Substitutions in a nanobody against Mut7-C ubiquitin

The target is Mut7-C ubiquitin from Thermoflexus, possibly a single domain of the protein.

Target sequence: MIEIHLYGDLRRYIGQEDPRQDAVALLPYRPGTTVAEALRDLGVPLEEARHIFINGLYDPEGMRRALREGDRIGVFPQNMTMPHIRLFAPRATREG

Starting nanobody, numbered sequentially along the chain: EVQLVESGGGLVQAGGSLRLSCVASGITSHKKYMAWYRQPPGNERDWVATINTEGTNGADSVKGRFTVSRDNAKNTLYLQMNSLEPEDTATYYCWDVNNAIWGQGTLVTVSS

Backbone model:
Amino acid sequence: MIEIHLYGDLRRYIGQEDPRQDAVALLPYRPGTTVAEALRDLGVPLEEARHIFINGLYDPEGMRRALREGDRIGVFPQNMTMPHIRLFAPRATREG
Amino acid sequence: EVQLVESGGGLVQAGGSLRLSCVASGITSHKKYMAWYRQPPGNERDWVATINTEGTNGADSVKGRFTVSRDNAKNTLYLQMNSLEPEDTATYYCWDVNNAIWGQGTLVTVSS
């Protein structure tokens, strides 16, 4: 199973309106699927998904990275800068 | 508990149409974000189409031919499949994105 954690305005794509709740989409793991393909599968426009964290680590090429079983992906919108993302992304940026 | 039951599968000629249904029962989230997947014989499950609050999206292989829609009053997700091709032969599943639940699947066979 893959967890996609959506932040900022991206939360609307899975309808999480409660600011106290994380916006997490659960996707079945499918070998050979990339982060970009998972976002497309959810209906998240790729041009809105600027910054990708994979298992708590920022990855500037994360969109092209192949998913692995159990991956936790943090997805931040274009209008958030890196310093703000690091302050406001506790679950997607945590490494076990 | 949420349960998903797909129906509407069957045999159809290439070029034909078919509408699948996925009925959700049990606890309803105010946000039902649902997807269709399919598993061709001997292959992995592939994404087909998703509906969320902002609209719908579908795989390139089915764009223009398949339409996903939802009737929230009936807790039902639909997949309208037009211009069917033999490559669309698969077991079709609905997936609840919020609860990580699969349906049982419904078999679609497209003959040439």

Every structure here is computed, and every verdict on binding comes from a prediction of the interface, with nothing measured.

N52F, in the nanobody's CDR2, is predicted to weaken binding relative to the starting design. N52 rests against target Y13 and hydrogen bonds to the backbone of target L42, whereas the phenylalanine variant cannot be placed reliably on the target. A bulky ring with no polar group is probably a poor replacement for a small amide beside exposed backbone.

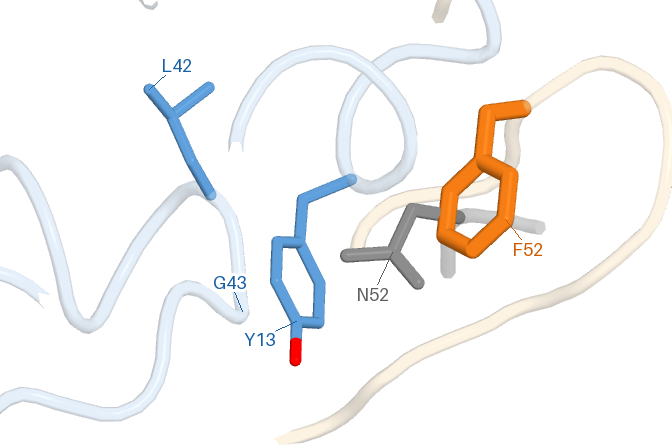
N52F near target Y13, L42 and G43, with the old side chain in gray, the new one in orange and target residues in blue. Throughout, dashed lines are the polar contacts of just the one model drawn; the text goes by what most predictions agree on, which may be fewer bonds.

With N52P/N57S, both in CDR2, predicted affinity falls. The original asparagines hydrogen bond to the target backbone, N52 at L42 and N57 at R40, and the model finds no convincing complex once they are replaced. Proline cannot donate a hydrogen bond and serine has a shorter reach, so either could be responsible.

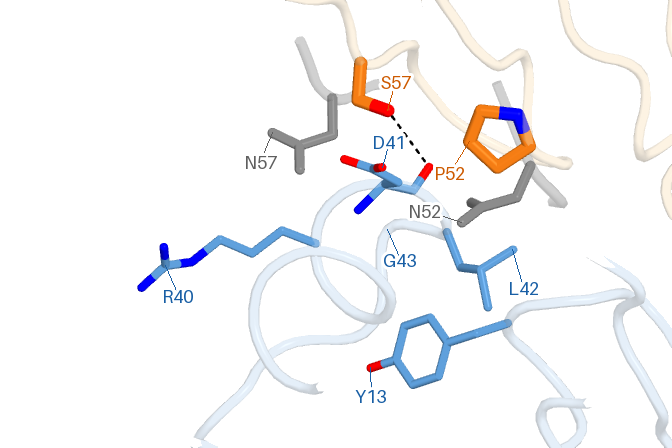
N52P/N57S with target Y13, R40, D41, L42 and G43.

E54P/N57L, in the same loop, is expected to hurt. Nanobody E54 lies against target R12 and Y13 and forms a salt bridge with the arginine, while N57 bonds to the backbone of target R40. The variant's placement is uncertain. Proline may distort the turn and leucine has no hydrogen bonding side chain, but their effects cannot be separated here.

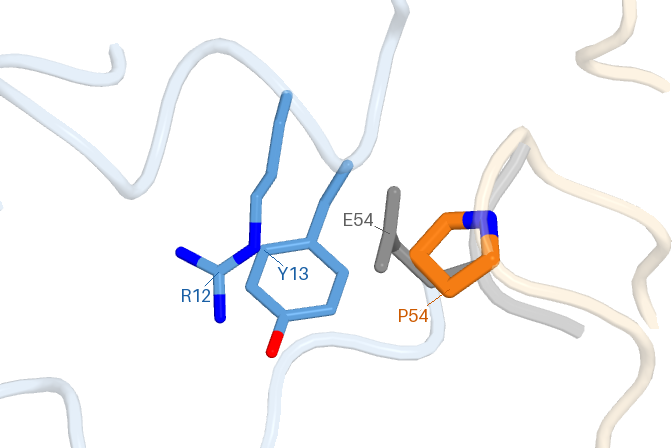
The E54P substitution beside target R12 and Y13.

K31N, in CDR1, leaves predicted affinity about the same, and the starting design remains the running best. The lysine only grazes target E17, and the asparagine makes no consistent contact. Elsewhere, nanobody W47 loses its hydrogen bond to the backbone of target D41, and E54 loses its salt bridge to target R12. That hints that neither interaction is decisive.

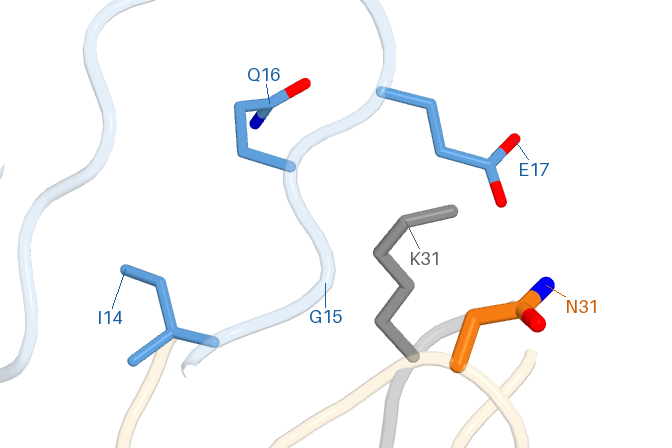
K31N alongside target I14, G15, Q16 and E17.

E54Y is predicted to impair binding. Glutamate's contacts with target R12 and Y13 give way to a complex the model cannot settle on. Lost charge is a tempting explanation, but the salt bridge also disappears in K31N at no evident cost. The large ring may simply be hard to accommodate in this CDR2 turn.

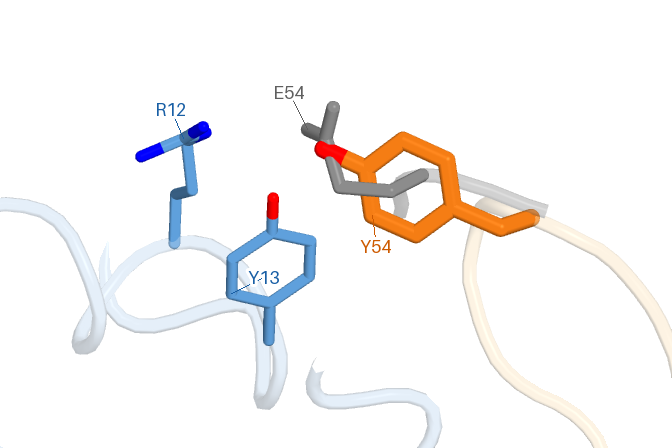
E54Y next to target R12 and Y13.

Predicted affinity falls with H30Q/K31W in CDR1. Nanobody H30 has no persistent contact with the target and K31 only skims target E17, yet the variant has no dependable binding orientation. The old contacts do not explain this. Tryptophan's bulk or a shift in loop shape might, though neither substitution can be singled out.

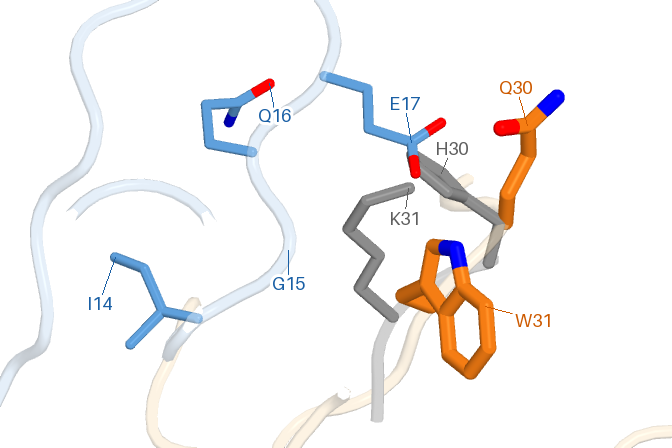
H30Q/K31W with target I14, G15, Q16 and E17.

A100G, in CDR3, is predicted to strengthen binding and becomes the running best. The alanine sits against target M1 and L26, while the glycine only brushes them, so added contact cannot account for the gain. Glycine permits backbone angles that other residues disfavor, which may let CDR3 settle more comfortably along the target strand containing L26.

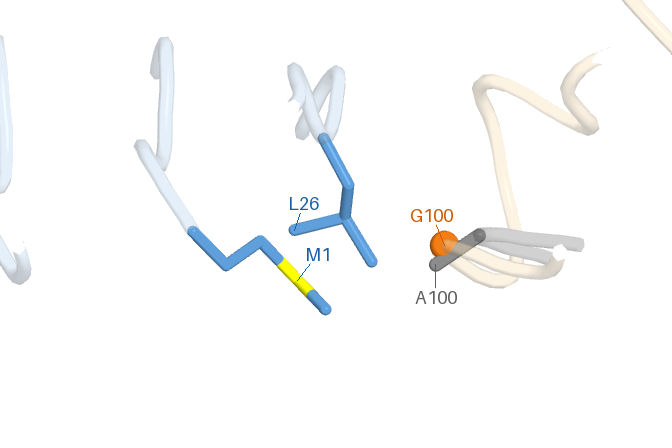
A100G beside target M1 and L26.

On the A100G background, W95F makes predicted affinity fall sharply. This CDR3 tryptophan covers target L26, L27 and P28 and hydrogen bonds to the L26 backbone. Phenylalanine reaches target M1, L26 and P28, but loses L27 and the hydrogen bond. Nanobody Y33 gains contact with target Y13, and N52 bonds to that residue's backbone, without making up the difference. The indole seems valuable for combining a broad nonpolar face with an NH donor.

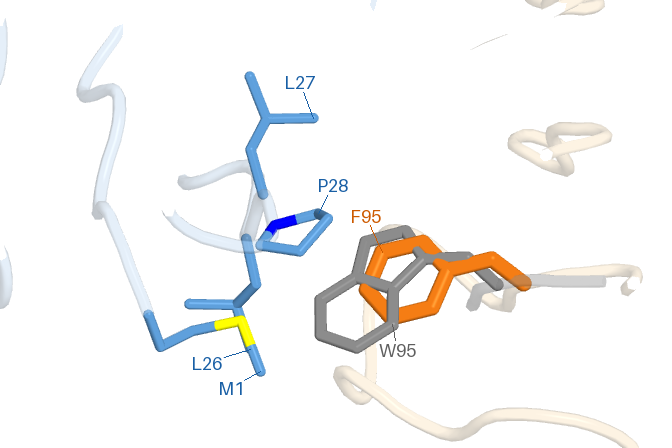
W95F with target M1, L26, L27 and P28.

V97E, also in CDR3, is expected to hurt badly. Nanobody V97 touches target A25, and its backbone hydrogen bonds to that of target L26, much as neighboring strands pair in a sheet. With glutamate there is no trustworthy model of the complex. A likely reason is the cost of taking a charged group out of water and placing it against a nonpolar surface.

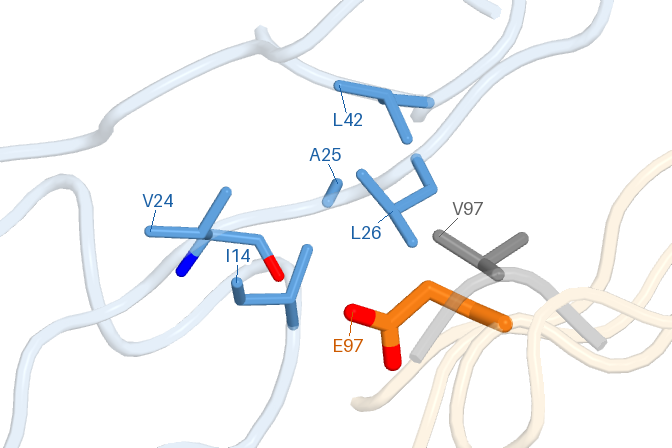
V97E among target I14, V24, A25, L26 and L42.

V97I is predicted to improve binding, and the running best now carries V97I/A100G. Isoleucine keeps both the contact with target A25 and the backbone hydrogen bond to L26, and it also reaches target L42. Like valine, it is branched at the beta carbon and suits an extended backbone. Its extra carbon plausibly fills nonpolar space that valine leaves open.

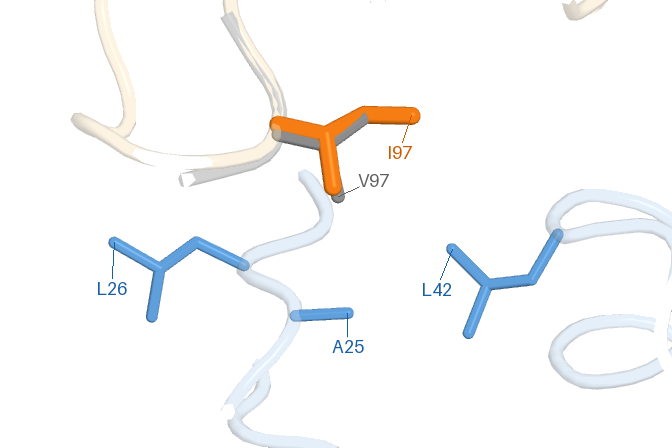
V97I with target A25, L26 and L42.

Y33R/G100R is predicted to weaken binding severely. In the running best, Y33 of CDR1 lies against target I14 and G15 and hydrogen bonds to the I14 backbone, while G100 makes light contact with target M1 and L26. The double arginine variant cannot be positioned with confidence. Both substitutions bring long, charged side chains toward largely nonpolar patches, and either or both may be at fault.

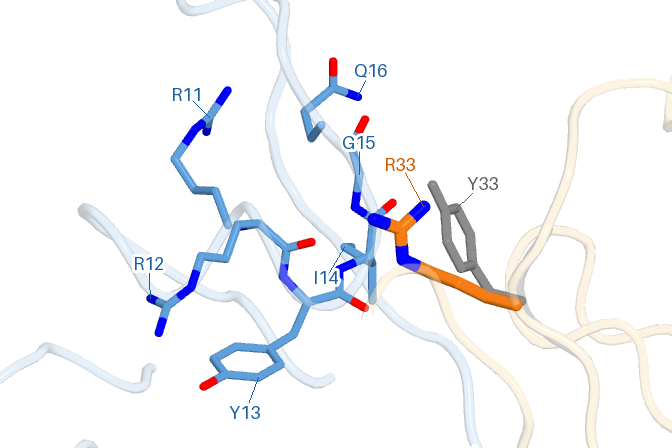
Y33R laid onto the earlier design's pose, with target R11, R12, Y13, I14, G15 and Q16.

With T50V/N98D, predicted affinity falls steeply. T50 in CDR2 hydrogen bonds to the backbone of target D41 and touches L42, whereas N98 in CDR3 has only a faint contact with target L26. No reliable complex emerges for the variant. Valine keeps threonine's shape but removes its hydroxyl, and aspartate adds a charge near hydrophobic residues. The pair does not reveal which matters more.

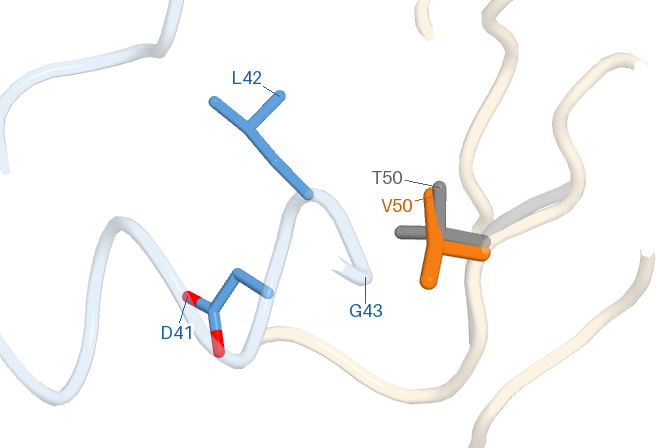
T50V overlaid on the earlier design's pose, near target D41, L42 and G43.

N57E on its own is predicted to impair binding greatly. The asparagine hydrogen bonds to the backbone of target R40, and the glutamate variant has no well-defined placement. An arginine nearby might seem to invite an acid, but the existing bond is to its backbone. Glutamate cannot donate to a carbonyl and could be repelled by target D41. Serine and leucine here also belong to variants with lower predicted affinity, although each comes with another substitution.

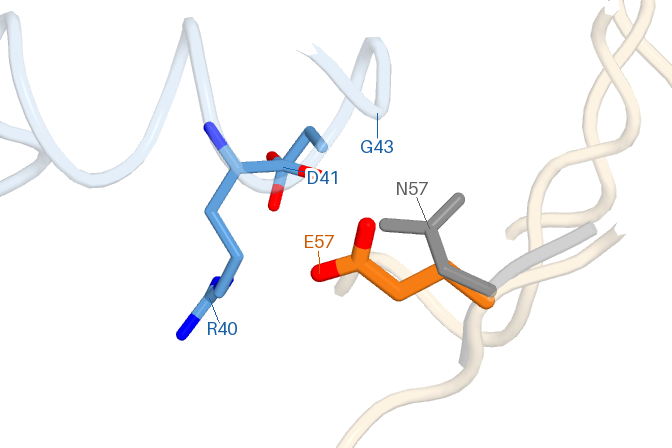
N57E superimposed on the earlier design's pose, with target R40, D41 and G43.

E54V makes little difference to predicted affinity and is not carried forward. In the running best, nanobody E54 contacts target R12 and Y13 without a salt bridge, and valine touches the same residues. Together with the tyrosine and proline variants, this suggests that modest size and a compatible loop shape matter more here than negative charge.

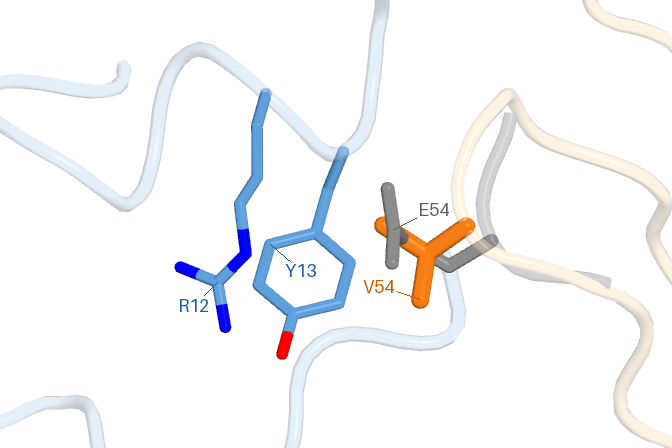
E54V against target R12 and Y13.

W95I is expected to hurt a great deal. The tryptophan spans target L26, L27 and P28 and bonds to the L26 backbone, while the isoleucine variant yields no credible arrangement of the two proteins. Isoleucine is hydrophobic too, but it lacks the flat surface and the donor that probably let the indole anchor CDR3.

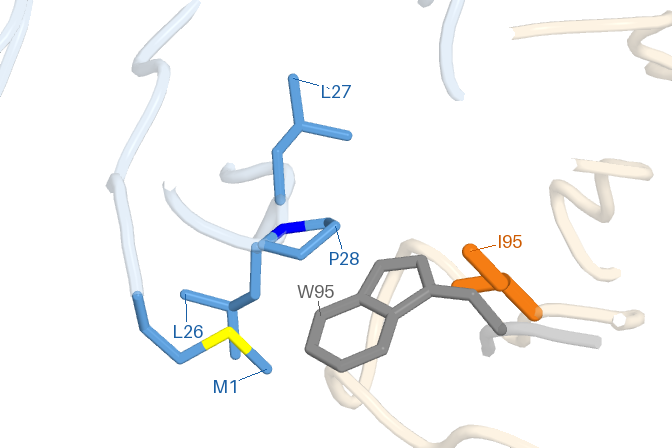
W95I with target M1, L26, L27 and P28.

W95L brings a large fall in predicted affinity. Leucine only skims target L26 and P28, giving up tryptophan's contact with L27 and its backbone hydrogen bond. Nanobody N98 gains a hydrogen bond to the backbone of target I14, while framework Y37 loses contact with target R30. As with phenylalanine and isoleucine, a smaller, purely nonpolar side chain appears unable to do tryptophan's job.

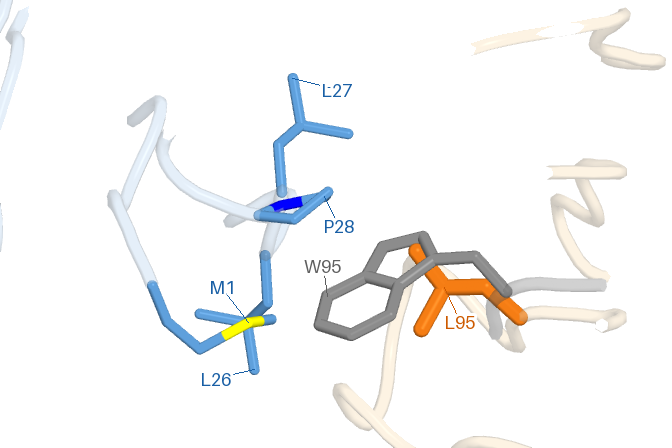
W95L beside target M1, L26, L27 and P28.

N52G is predicted to weaken binding substantially. It removes the CDR2 side chain that hydrogen bonds to the backbone of target L42, and the model becomes unsure where the nanobody sits. Since glycine adds no bulk, crowding cannot be the whole story at this position. The missing amide is a likelier common cause, perhaps compounded here by a looser loop.

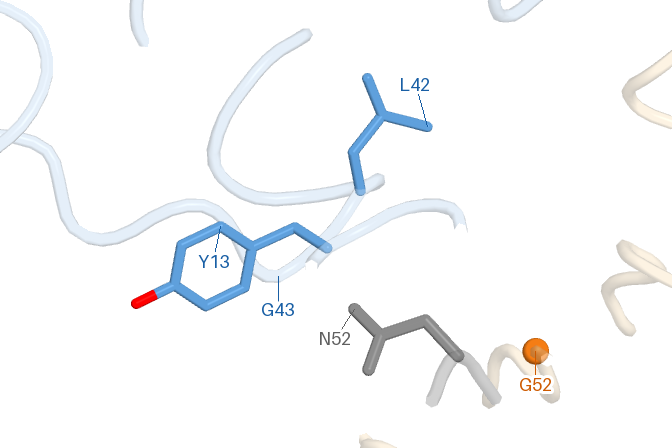
N52G near target Y13, L42 and G43.

For N52I, predicted affinity falls a long way. Isoleucine leans on target Y13 but lacks asparagine's hydrogen bond to the L42 backbone. Nanobody K31 gains a bond to the backbone of target G15, while W47 loses contact with target R40 and T53 loses its bond to the R12 backbone. These changes suggest that N52 helps hold its neighbors in register, using an amide that none of the tested replacements offers.

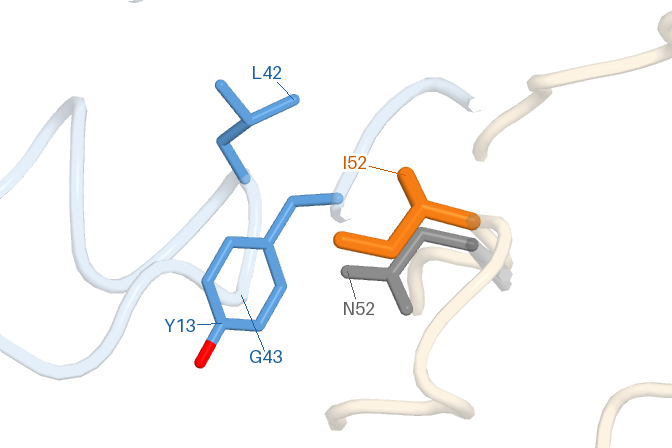
N52I with target Y13, L42 and G43.

Y33A/N98L is predicted to strengthen binding and becomes the running best. In CDR1, alanine still touches target I14 but gives up tyrosine's G15 contact and its hydrogen bond to the I14 backbone. In CDR3, leucine trades asparagine's marginal contact with target L26 for packing against I14. Nanobody W95 also regains contact with target M1. The smaller residue at 33 may make room for a more hydrophobic fit around I14, but neither substitution is tested alone, so the gain belongs to the pair.

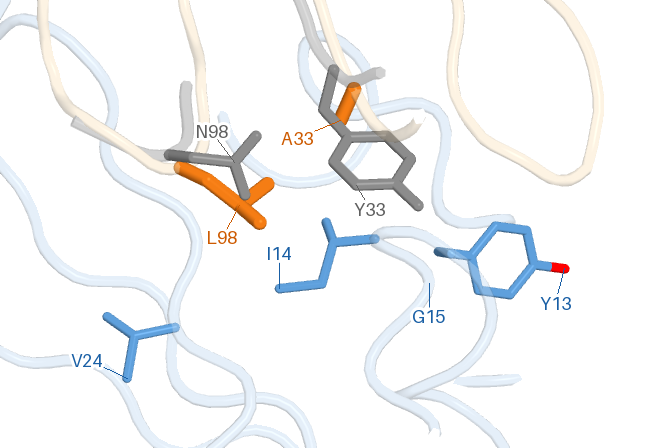
Y33A/N98L with target Y13, I14, G15 and V24.

The best design overall carries Y33A/V97I/N98L/A100G. Its predicted binding is far stronger than that of the starting nanobody, and its interface is modelled with confidence.

Final sequence: EVQLVESGGGLVQAGGSLRLSCVASGITSHKKAMAWYRQPPGNERDWVATINTEGTNGADSVKGRFTVSRDNAKNTLYLQMNSLEPEDTATYYCWDILNGIWGQGTLVTVSS

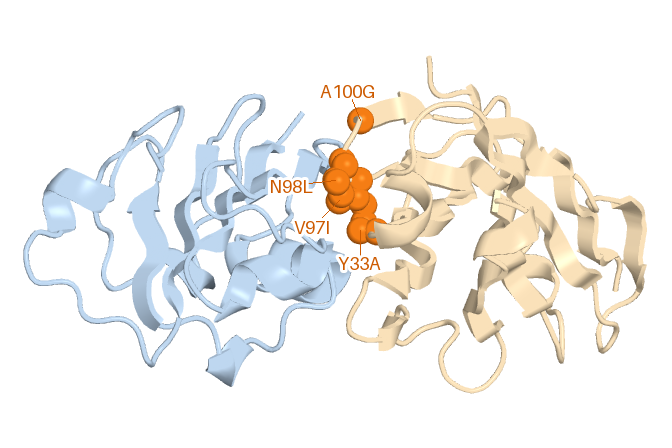
The whole final complex, with the target in pale blue, the nanobody in pale orange and side chains that differ from the start as orange spheres.

Along the target's strand and the loop that follows it, the predictions favor a CDR3 that combines hydrophobic packing with backbone hydrogen bonds. Nanobody position 95 calls for tryptophan, which covers target M1, L26, L27 and P28 and bonds to the L26 backbone. Position 97 does best with isoleucine, which pairs with that backbone and reaches target A25 and L42. Glycine is preferred to alanine at 100, and alanine at 33 with leucine at 98 is favored as a pair around target I14.

Against the target's helices, the predictions favor small polar side chains that can meet exposed backbone. The best evidence is for asparagine at nanobody 52, bonding to target L42, followed by asparagine at 57, bonding to R40. T50 and T53 bond to target D41 and R12 respectively, though neither is tested alone. Position 54 accepts glutamate or valine. The untested framework aromatics complete the interface, with Y37 and W102 against target P28 and W47 against R40 and D41.

The predictions argue against shrinking nanobody W95, removing the amide at 52, placing glutamate at 57 or 97, and putting tyrosine at 54. Prolines in CDR2, tryptophan at 31, arginines at 33 and 100, valine at 50 and aspartate at 98 also warrant caution, although each appears only in a double substitution.